# Mutating a minibinder against a SUKH-4 family immunity protein

A tryptophan, offering both a broad aromatic face and a hydrogen-bond donor, stands out among the leucines of this mostly helical site. The target is a SUKH-4 family immunity protein from Streptomycetaceae, or possibly one domain of it, and the binder has 83 residues. Nothing here is measured: every structure and outcome is a prediction.

Target sequence: MIAVQREGQESGSLWAVHPRTGSGRFVNSSLSAYLRSLLLVAEARPAMVGLDPLAAGTAVAGLQEALVAVDPAVFRSESAWWSVLVEQLWHGLL

Starting binder: MLEDIKELKRVVKAFKKNKVYSHELIAHAFEAILAFVGSDELKPIKEKIIEKAYNAKTAKDFEEALDELEKLVNYFEKKLENS

Folding the sequences together gives this model.
Amino acid sequence: MIAVQREGQESGSLWAVHPRTGSGRFVNSSLSAYLRSLLLVAEARPAMVGLDPLAAGTAVAGLQEALVAVDPAVFRSESAWWSVLVEQLWHGLL
Amino acid sequence: MLEDIKELKRVVKAFKKNKVYSHELIAHAFEAILAFVGSDELKPIKEKIIEKAYNAKTAKDFEEALDELEKLVNYFEKKLENS
């Protein structure tokens, strides 16, 4: 499902490829950025459990800022992998 | 490469500490190992661990999947240190 792009101006970037359609969604500019982003999510998760909607929104915004600091391209579009995942985490934590 | 595997080790430890029971995140962490180590001899082990993560339903199932991921990450770390 995750593949490294090997050629072009985005060489080294990670893409999540849909197994049935072959369509890809941008994940991160590099494997290193992806791993750092996973660590940020893992470390932020405990503080998000049980929050009311306002506090949860603040916590998610903080996570988004941290993800951008690791990889400025992380939210390049609403369909990017991390854009979708953060929305899912937000809804699942509420 | 060694820095990436060490970072993945930190990720797995954080998943365990913080009880990150997400099928997708755990499975992607497994795929990340093989994406940059590329060991065909470990491919059956990787496929078994990914299947275990996707079939996990209880906290115990998720902890077992994370334990197997940690073993795999530790194996590759030692392999890279000895290269």
């Amino acid at each position: 499902m995750i593949a490294v792009q090997r050629e072009g101006q985005e060489s080294g970037s990670l893409w999540a490829v849909h197994p049935r359609t072959g369509s890809g969604r941008f994940v991160n500019s590099s494997l290193s950025a992806y791993l750092r982003s996973l660590l940020l999510v893992a470390e932020a998760r405990p503080a998000m459990v049980g929050l009311d909607p306002l506090a949860a929104g603040t916590a998610v915004a903080g996570l988004q800022e941290a993800l951008v600091a690791v990889d400025p391209a992380v939210f390049r579009s609403e369909s990017a992998w991390w854009s979708v995942l953060v929305e899912q985490l937000w809804h699942g934590l509420l | 490469m060694l820095e990436d595997i060490k970072e993945l080790k930190r990720v797995v430890k954080a998943f365990k500490k913080n009880k990150v029971y997400s099928h997708e995140l755990i499975a992607h962490a497994f795929e990340a190992i093989l994406a940059f180590v590329g060991s065909d001899e470990l491919k059956p082990i990787k496929e078994k661990i990914i299947e275990k993560a996707y079939n996990a339903k209880t906290a115990k199932d998720f902890e077992e999947a994370l334990d197997e991921l940690e073993k795999l990450v530790n194996y590759f770390e030692k392999k890279l240190e000895n290269s």

Initially, the binder's helix 1 lies along target L35, L38, L39 and A42, while its helix 2 meets target I2, L31, Y34, W81 and L85. Each variant is made from, and compared with, the parent sequence, meaning the best design so far. Residues belong to the binder unless marked as the target's.

## D4→I + N18→K

At opposite ends of helix 1, D4 rests against target L35, while N18 touches target P46 and hydrogen-bonds to the backbone of target A42. Predicted binding after these mutations is worse than that of the parent sequence. I4 shifts to target L31 and S32, and K18 forms a salt bridge with target E43. That exposed charge pair may not repay the lost backbone bond, although either mutation could be responsible.

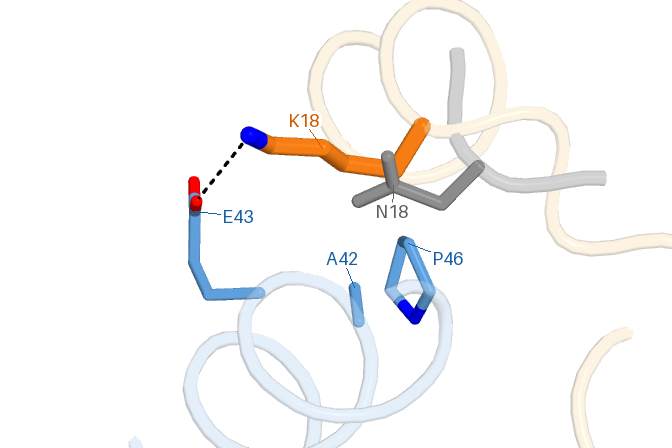
N18→K beside target A42, E43 and P46, with the old side chain gray, the new one orange and target residues blue. These views use one predicted model apiece and draw its polar contacts as dashes; a bond that most other predictions lack is treated as absent in the text.

## A32→V

A32, in helix 2, sits against target Y34. Introducing valine leaves the computed affinity essentially unchanged. V32 meets the same tyrosine, so its extra carbons apparently add little here, and the parent sequence keeps alanine.

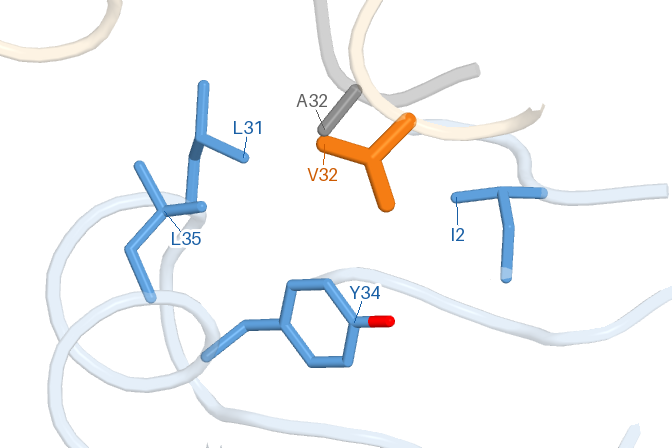
A32→V among target I2, L31, Y34 and L35.

## Y21→Q + F36→Y

Loop residue Y21 has no lasting target contact, and F36 in helix 2 leans on target L31. This variant's affinity is estimated to be far lower than that of the parent sequence. Y36 keeps that partner and Q21 finds none, but D4 and V20 lose target L35 and A42, respectively. The added hydroxyl may be costly to bury, or Y21 may support the loop.

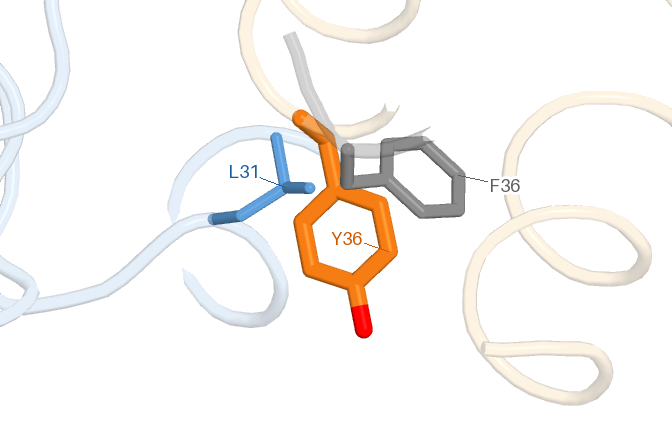
F36→Y next to target L31.

## H28→L

In helix 2, H28 lies against target I2 and W81. In this binder, leucine is not predicted to alter binding appreciably. L28 retains both partners and makes a backbone hydrogen bond with target Y34, suggesting that a similarly sized nonpolar group can stand in for the ring. Histidine stays.

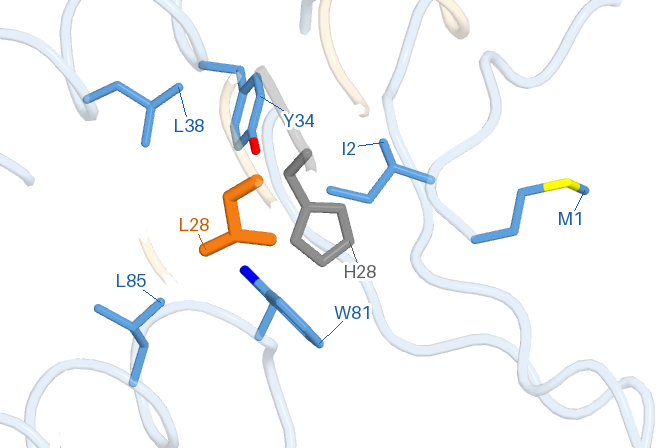
H28→L with target I2, Y34, W81 and their neighbors.

## V11→Y + F15→I

Along helix 1, V11 contacts target L38 and L39, and F15 covers target A42. Relative to the parent sequence, these mutations make the modelled interaction much weaker. Y11 reaches target L38 and A42, but I15 only grazes that alanine and V20 loses it. Moving the aromatic bulk by one helical turn probably spoils the fit.

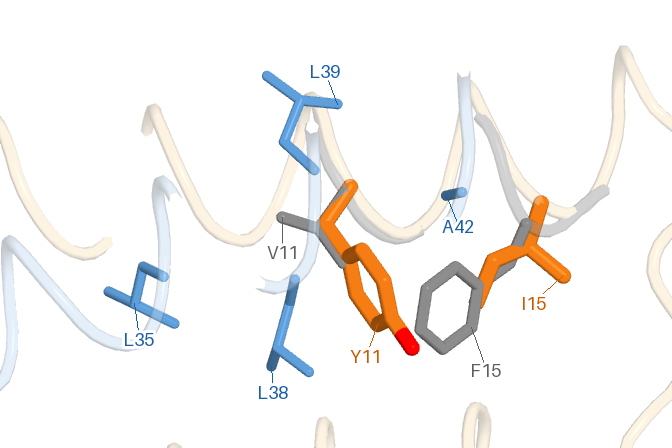
V11→Y + F15→I facing target L35, L38, L39 and A42.

## S22→H + A32→V

S22, in the loop, has no stable partner on the target, and A32 touches target Y34. The variant is predicted to be a better binder than the parent sequence, and both mutations are carried forward. H22 brushes target L85, Q88 and L89, while V32 adds target I2. Since valine alone makes little difference, the gain seems to come from histidine or from the pairing.

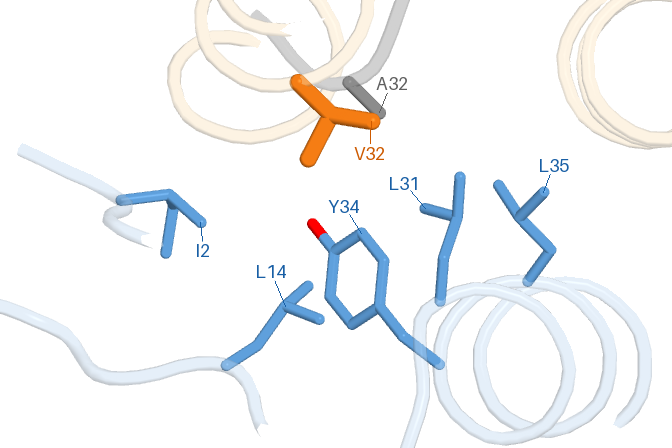
A32→V near target I2, L14, L31, Y34 and L35.

## E7→L + A14→P

In helix 1, E7 rests on target L35, and A14 is just within reach of target L39 and A42. Computed binding after these mutations is far worse than that of the parent sequence. L7 keeps target L35, P14 meets target A42 and F15 gains target L38, so contacts do not explain the drop. Proline, lacking a backbone NH, may destabilize the helix.

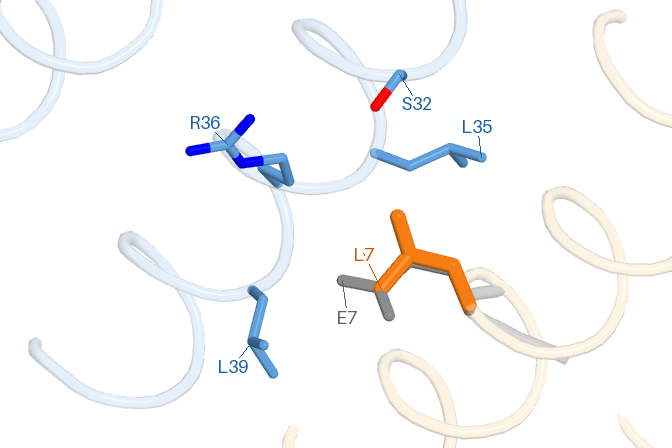
E7→L beside target S32, L35, R36 and L39.

## H23→A

H23, at the start of helix 2, makes no persistent target contact. Introducing alanine increases the predicted affinity, and A23 joins the parent sequence. It has no target partner either, but F15 gains target L38, and N18 and K19 form backbone hydrogen bonds with target R45. The effect looks indirect, perhaps letting the neighboring loop settle closer.

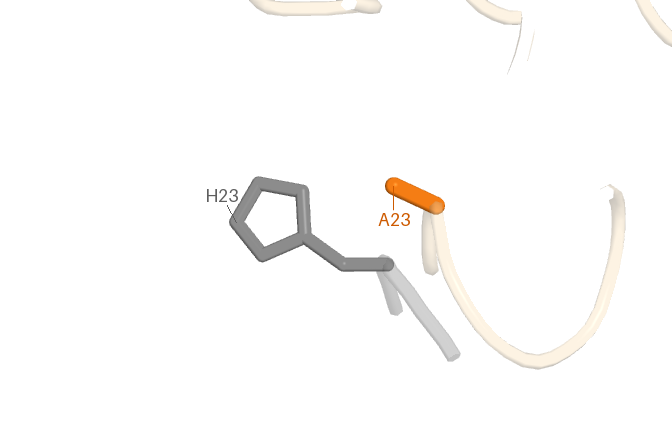
H23→A, with no target residue near enough to draw.

## N18→L + V32→E

N18 hydrogen-bonds with target A42 and R45 and touches target P46, while V32 contacts target I2 and Y34. The variant's affinity is estimated to be far below that of the parent sequence. No reliable bound arrangement emerges, so new contacts cannot be read. Burying a charge among nonpolar groups and removing the asparagine amide are both plausible costs.

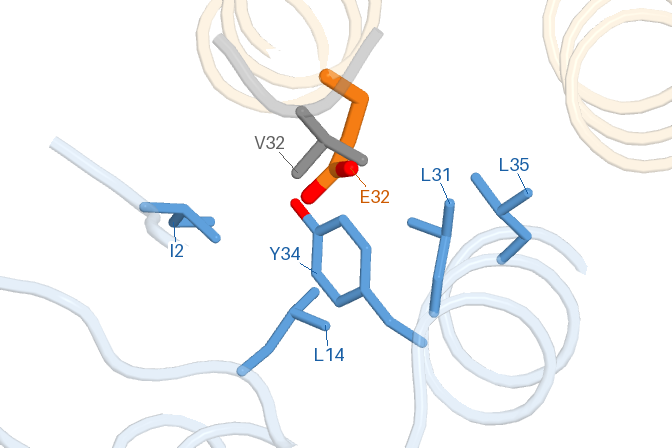
V32→E with target I2, L14, L31, Y34 and L35.

## L25→M + I33→L

In helix 2, L25 now lies against target W81, while I33 has no regular target contact. Together, the mutations are predicted to boost binding, and both are kept. M25 spans target L38, V41, W81 and L85, while L33 stays off the interface. H22 also settles on target L85, E24 hydrogen-bonds to target W81, and V32 reaches target L31. Flexible methionine may fill this hydrophobic patch more fully, though L33 could help from within the binder.

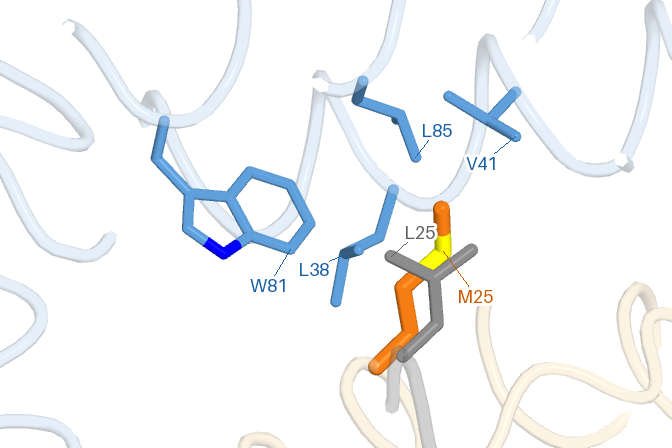
L25→M among target L38, V41, W81 and L85.

## V32→I

V32 now touches target I2, L31 and Y34. Relative to the parent sequence, isoleucine makes the modelled interaction stronger, and it is carried forward. I32 retains target L31 and Y34, and H28 gains packing and a hydrogen bond with that tyrosine, although F36 leaves target L31. The extra carbon may reseat helix 2 favorably.

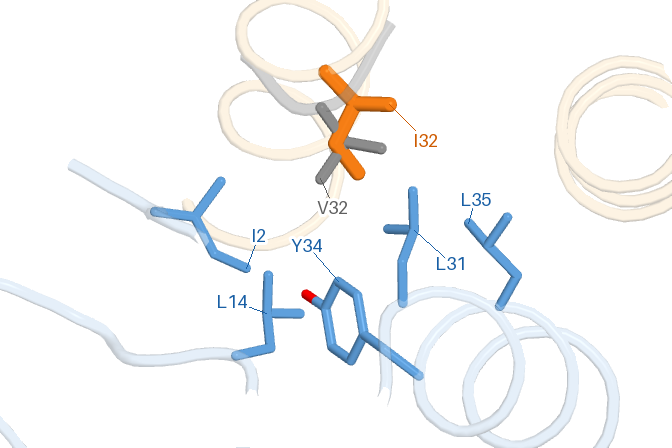
V32→I amid target I2, L14, L31, Y34 and L35.

## E24→Q

E24, early in helix 2, both leans on target W81 and hydrogen-bonds to it. The variant is expected to bind about as well as the parent sequence, which stays unchanged. Q24 loses the packing but keeps the bond, suggesting that an acceptor is enough here, with or without a charge.

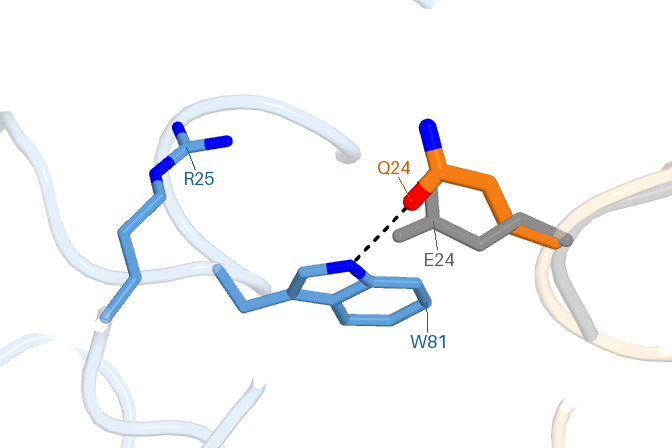
E24→Q near target R25 and W81.

## V20→I + H28→S

Loop residue V20 contacts target A42 and R45; H28 touches target I2, Y34 and W81 and hydrogen-bonds to the tyrosine. Predicted binding after these mutations is much worse than that of the parent sequence. I20 keeps its partners, but S28 holds only target Y34. M25 loses target W81, and the backbone bonds to target R45 disappear. Serine may leave a gap that leucine or histidine fills, or I20 may displace the loop.

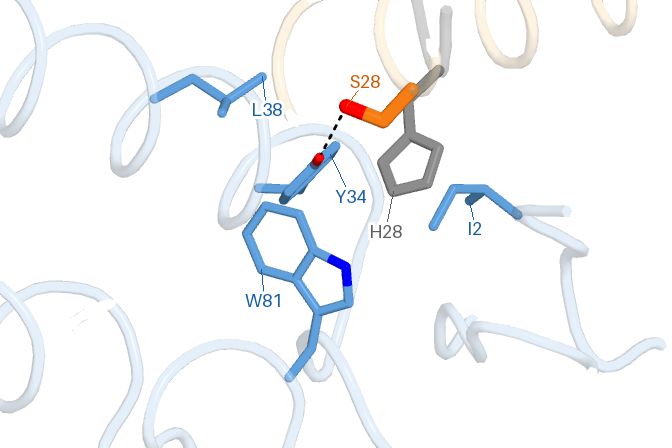
H28→S with target I2, Y34, L38 and W81.

## F15→R

F15 covers target L38 and A42. In this binder, arginine sharply reduces computed binding. R15 finds no stable partner, and K19, H22 and E24 lose interactions, although E7 and R10 pick up target R36 and L39. This single mutation suggests that a charged side chain cannot replace the ring on this nonpolar surface.

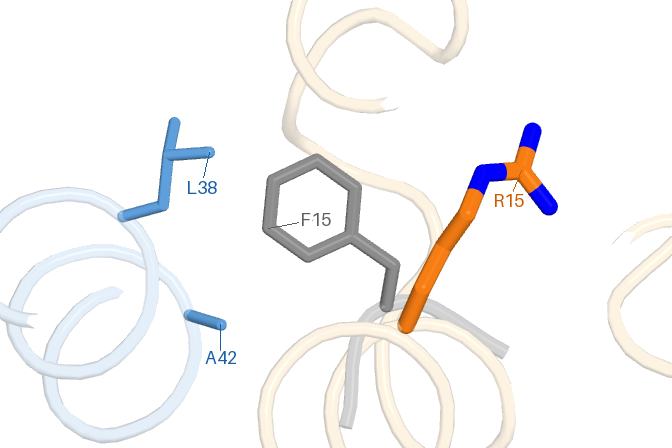
F15→R opposite target L38 and A42.

## P44→E

P44 lies in helix 3, without a target partner. Introducing glutamate leaves the predicted affinity about the same, and it is not kept. E44 also stays clear of the target, which probably explains the indifference.

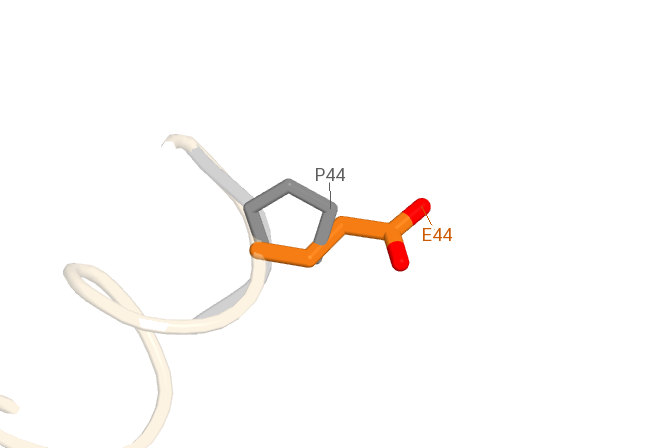
P44→E, with no target residue close enough to show.

## F15→W + E31→M

F15 contacts target L38 and A42. E31, in helix 2, touches target M1 and I2 and hydrogen-bonds to the latter's backbone. The variant's affinity is estimated to be lower than that of the parent sequence. W15 keeps only target L38, and M31 preserves the packing without the bond. The backbone bonds to target R45 also go, and M25 loses target V41. An oversized ring, a missing acceptor or both could be the cause.

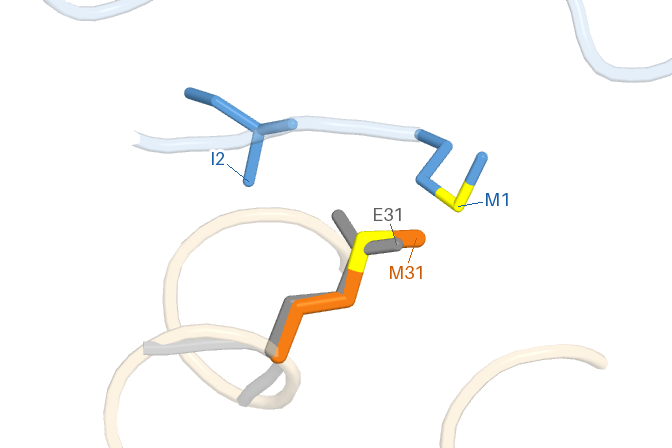
E31→M beside target M1 and I2.

## D4→Y

D4 still rests on target L35. Tyrosine makes the modelled interaction neither clearly stronger nor weaker, so the parent sequence stands. Y4 reaches target L31 and S32 while L8 loses target L35, perhaps an even trade. Because I4 has the same partners in the first variant, this hints that N18→K is the costlier mutation there.

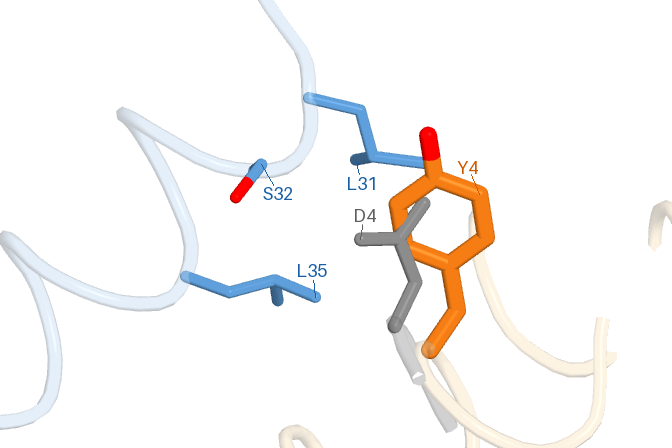
D4→Y near target L31, S32 and L35.

## L8→F + E31→Q

L8, in helix 1, meets target L35, and E31 holds target M1 and I2. The variant is predicted to be a worse binder than the parent sequence. F8 keeps its partner, and Q31 keeps the backbone bond but packs against target M1 alone. V11, I32 and F36 gain contacts, while D4 loses target L35, E24 its bond to target W81, and M25 its contact with target W82. The bulkier F8 may tilt the binder, but its effect is not isolated.

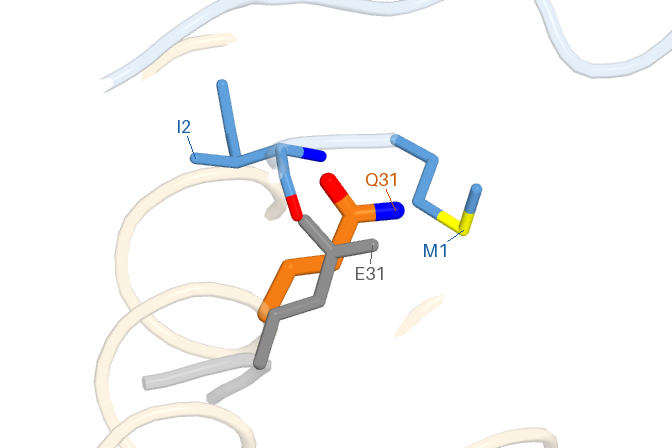
E31→Q alongside target M1 and I2.

## M25→L + Y54→S

M25 now nestles among target L38, V41, W81, W82 and L85, and Y54 in helix 3 hydrogen-bonds to the backbone of target M1. Computed binding after these mutations is far worse than that of the parent sequence. L25 reaches only target L38 and W81, and S54 loses touch with the target. Both shorter side chains probably give up useful interactions, in unknown proportions.

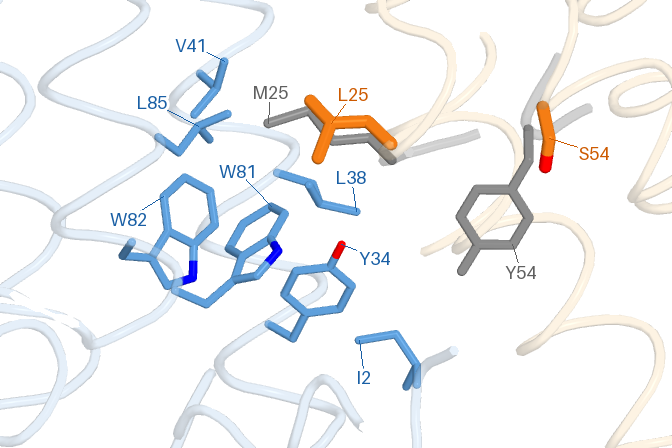
M25→L + Y54→S with target I2, Y34, L38, V41, W81, W82 and L85.

## The final design

The best design carries S22→H + H23→A + L25→M + A32→I + I33→L. It is predicted to bind far better than the starting binder, and its interface is modelled with confidence.

Final binder: MLEDIKELKRVVKAFKKNKVYHAEMIAHAFEILLAFVGSDELKPIKEKIIEKAYNAKTAKDFEEALDELEKLVNYFEKKLENS

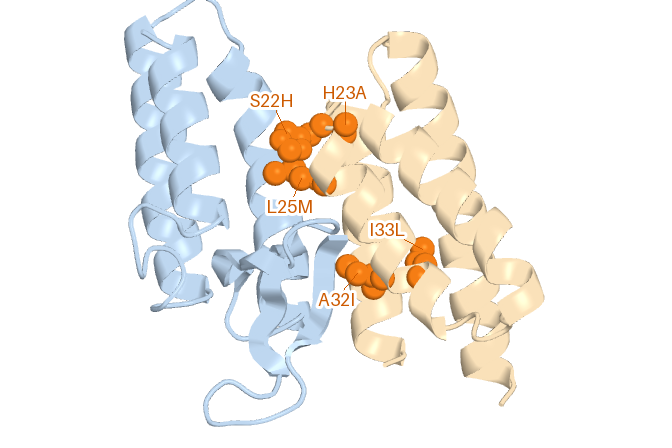
The final complex, with the target pale blue, the binder pale orange and side chains that differ from the start as orange spheres.

## What this target wants from a binder

The predictions favor a closely fitted, largely nonpolar center. On helix 1, that means compact V11 and aromatic F15 over target L38, L39 and A42. On helix 2, it means flexible M25 beside the target's tryptophans, a medium-sized histidine or leucine at 28, and isoleucine at 32 against target L31 and Y34.

Around this center, they favor hydrogen bonds: N18 and K19 with target A42 or R45, an acceptor at 24 for target W81, and E31 and Y54 with the backbone at the target's N-terminus. Alanine at 23 appears to help indirectly, while positions 4 and 44 show some tolerance.

The clearest thing to avoid is arginine in place of F15. Evidence from paired mutations also argues, less firmly, against charge at 32, proline within helix 1, bulky rings at 8 or 11, serine at 28 or 54, changing Y21 and F36 together, and losing the hydrogen-bonding groups at 18 and 31.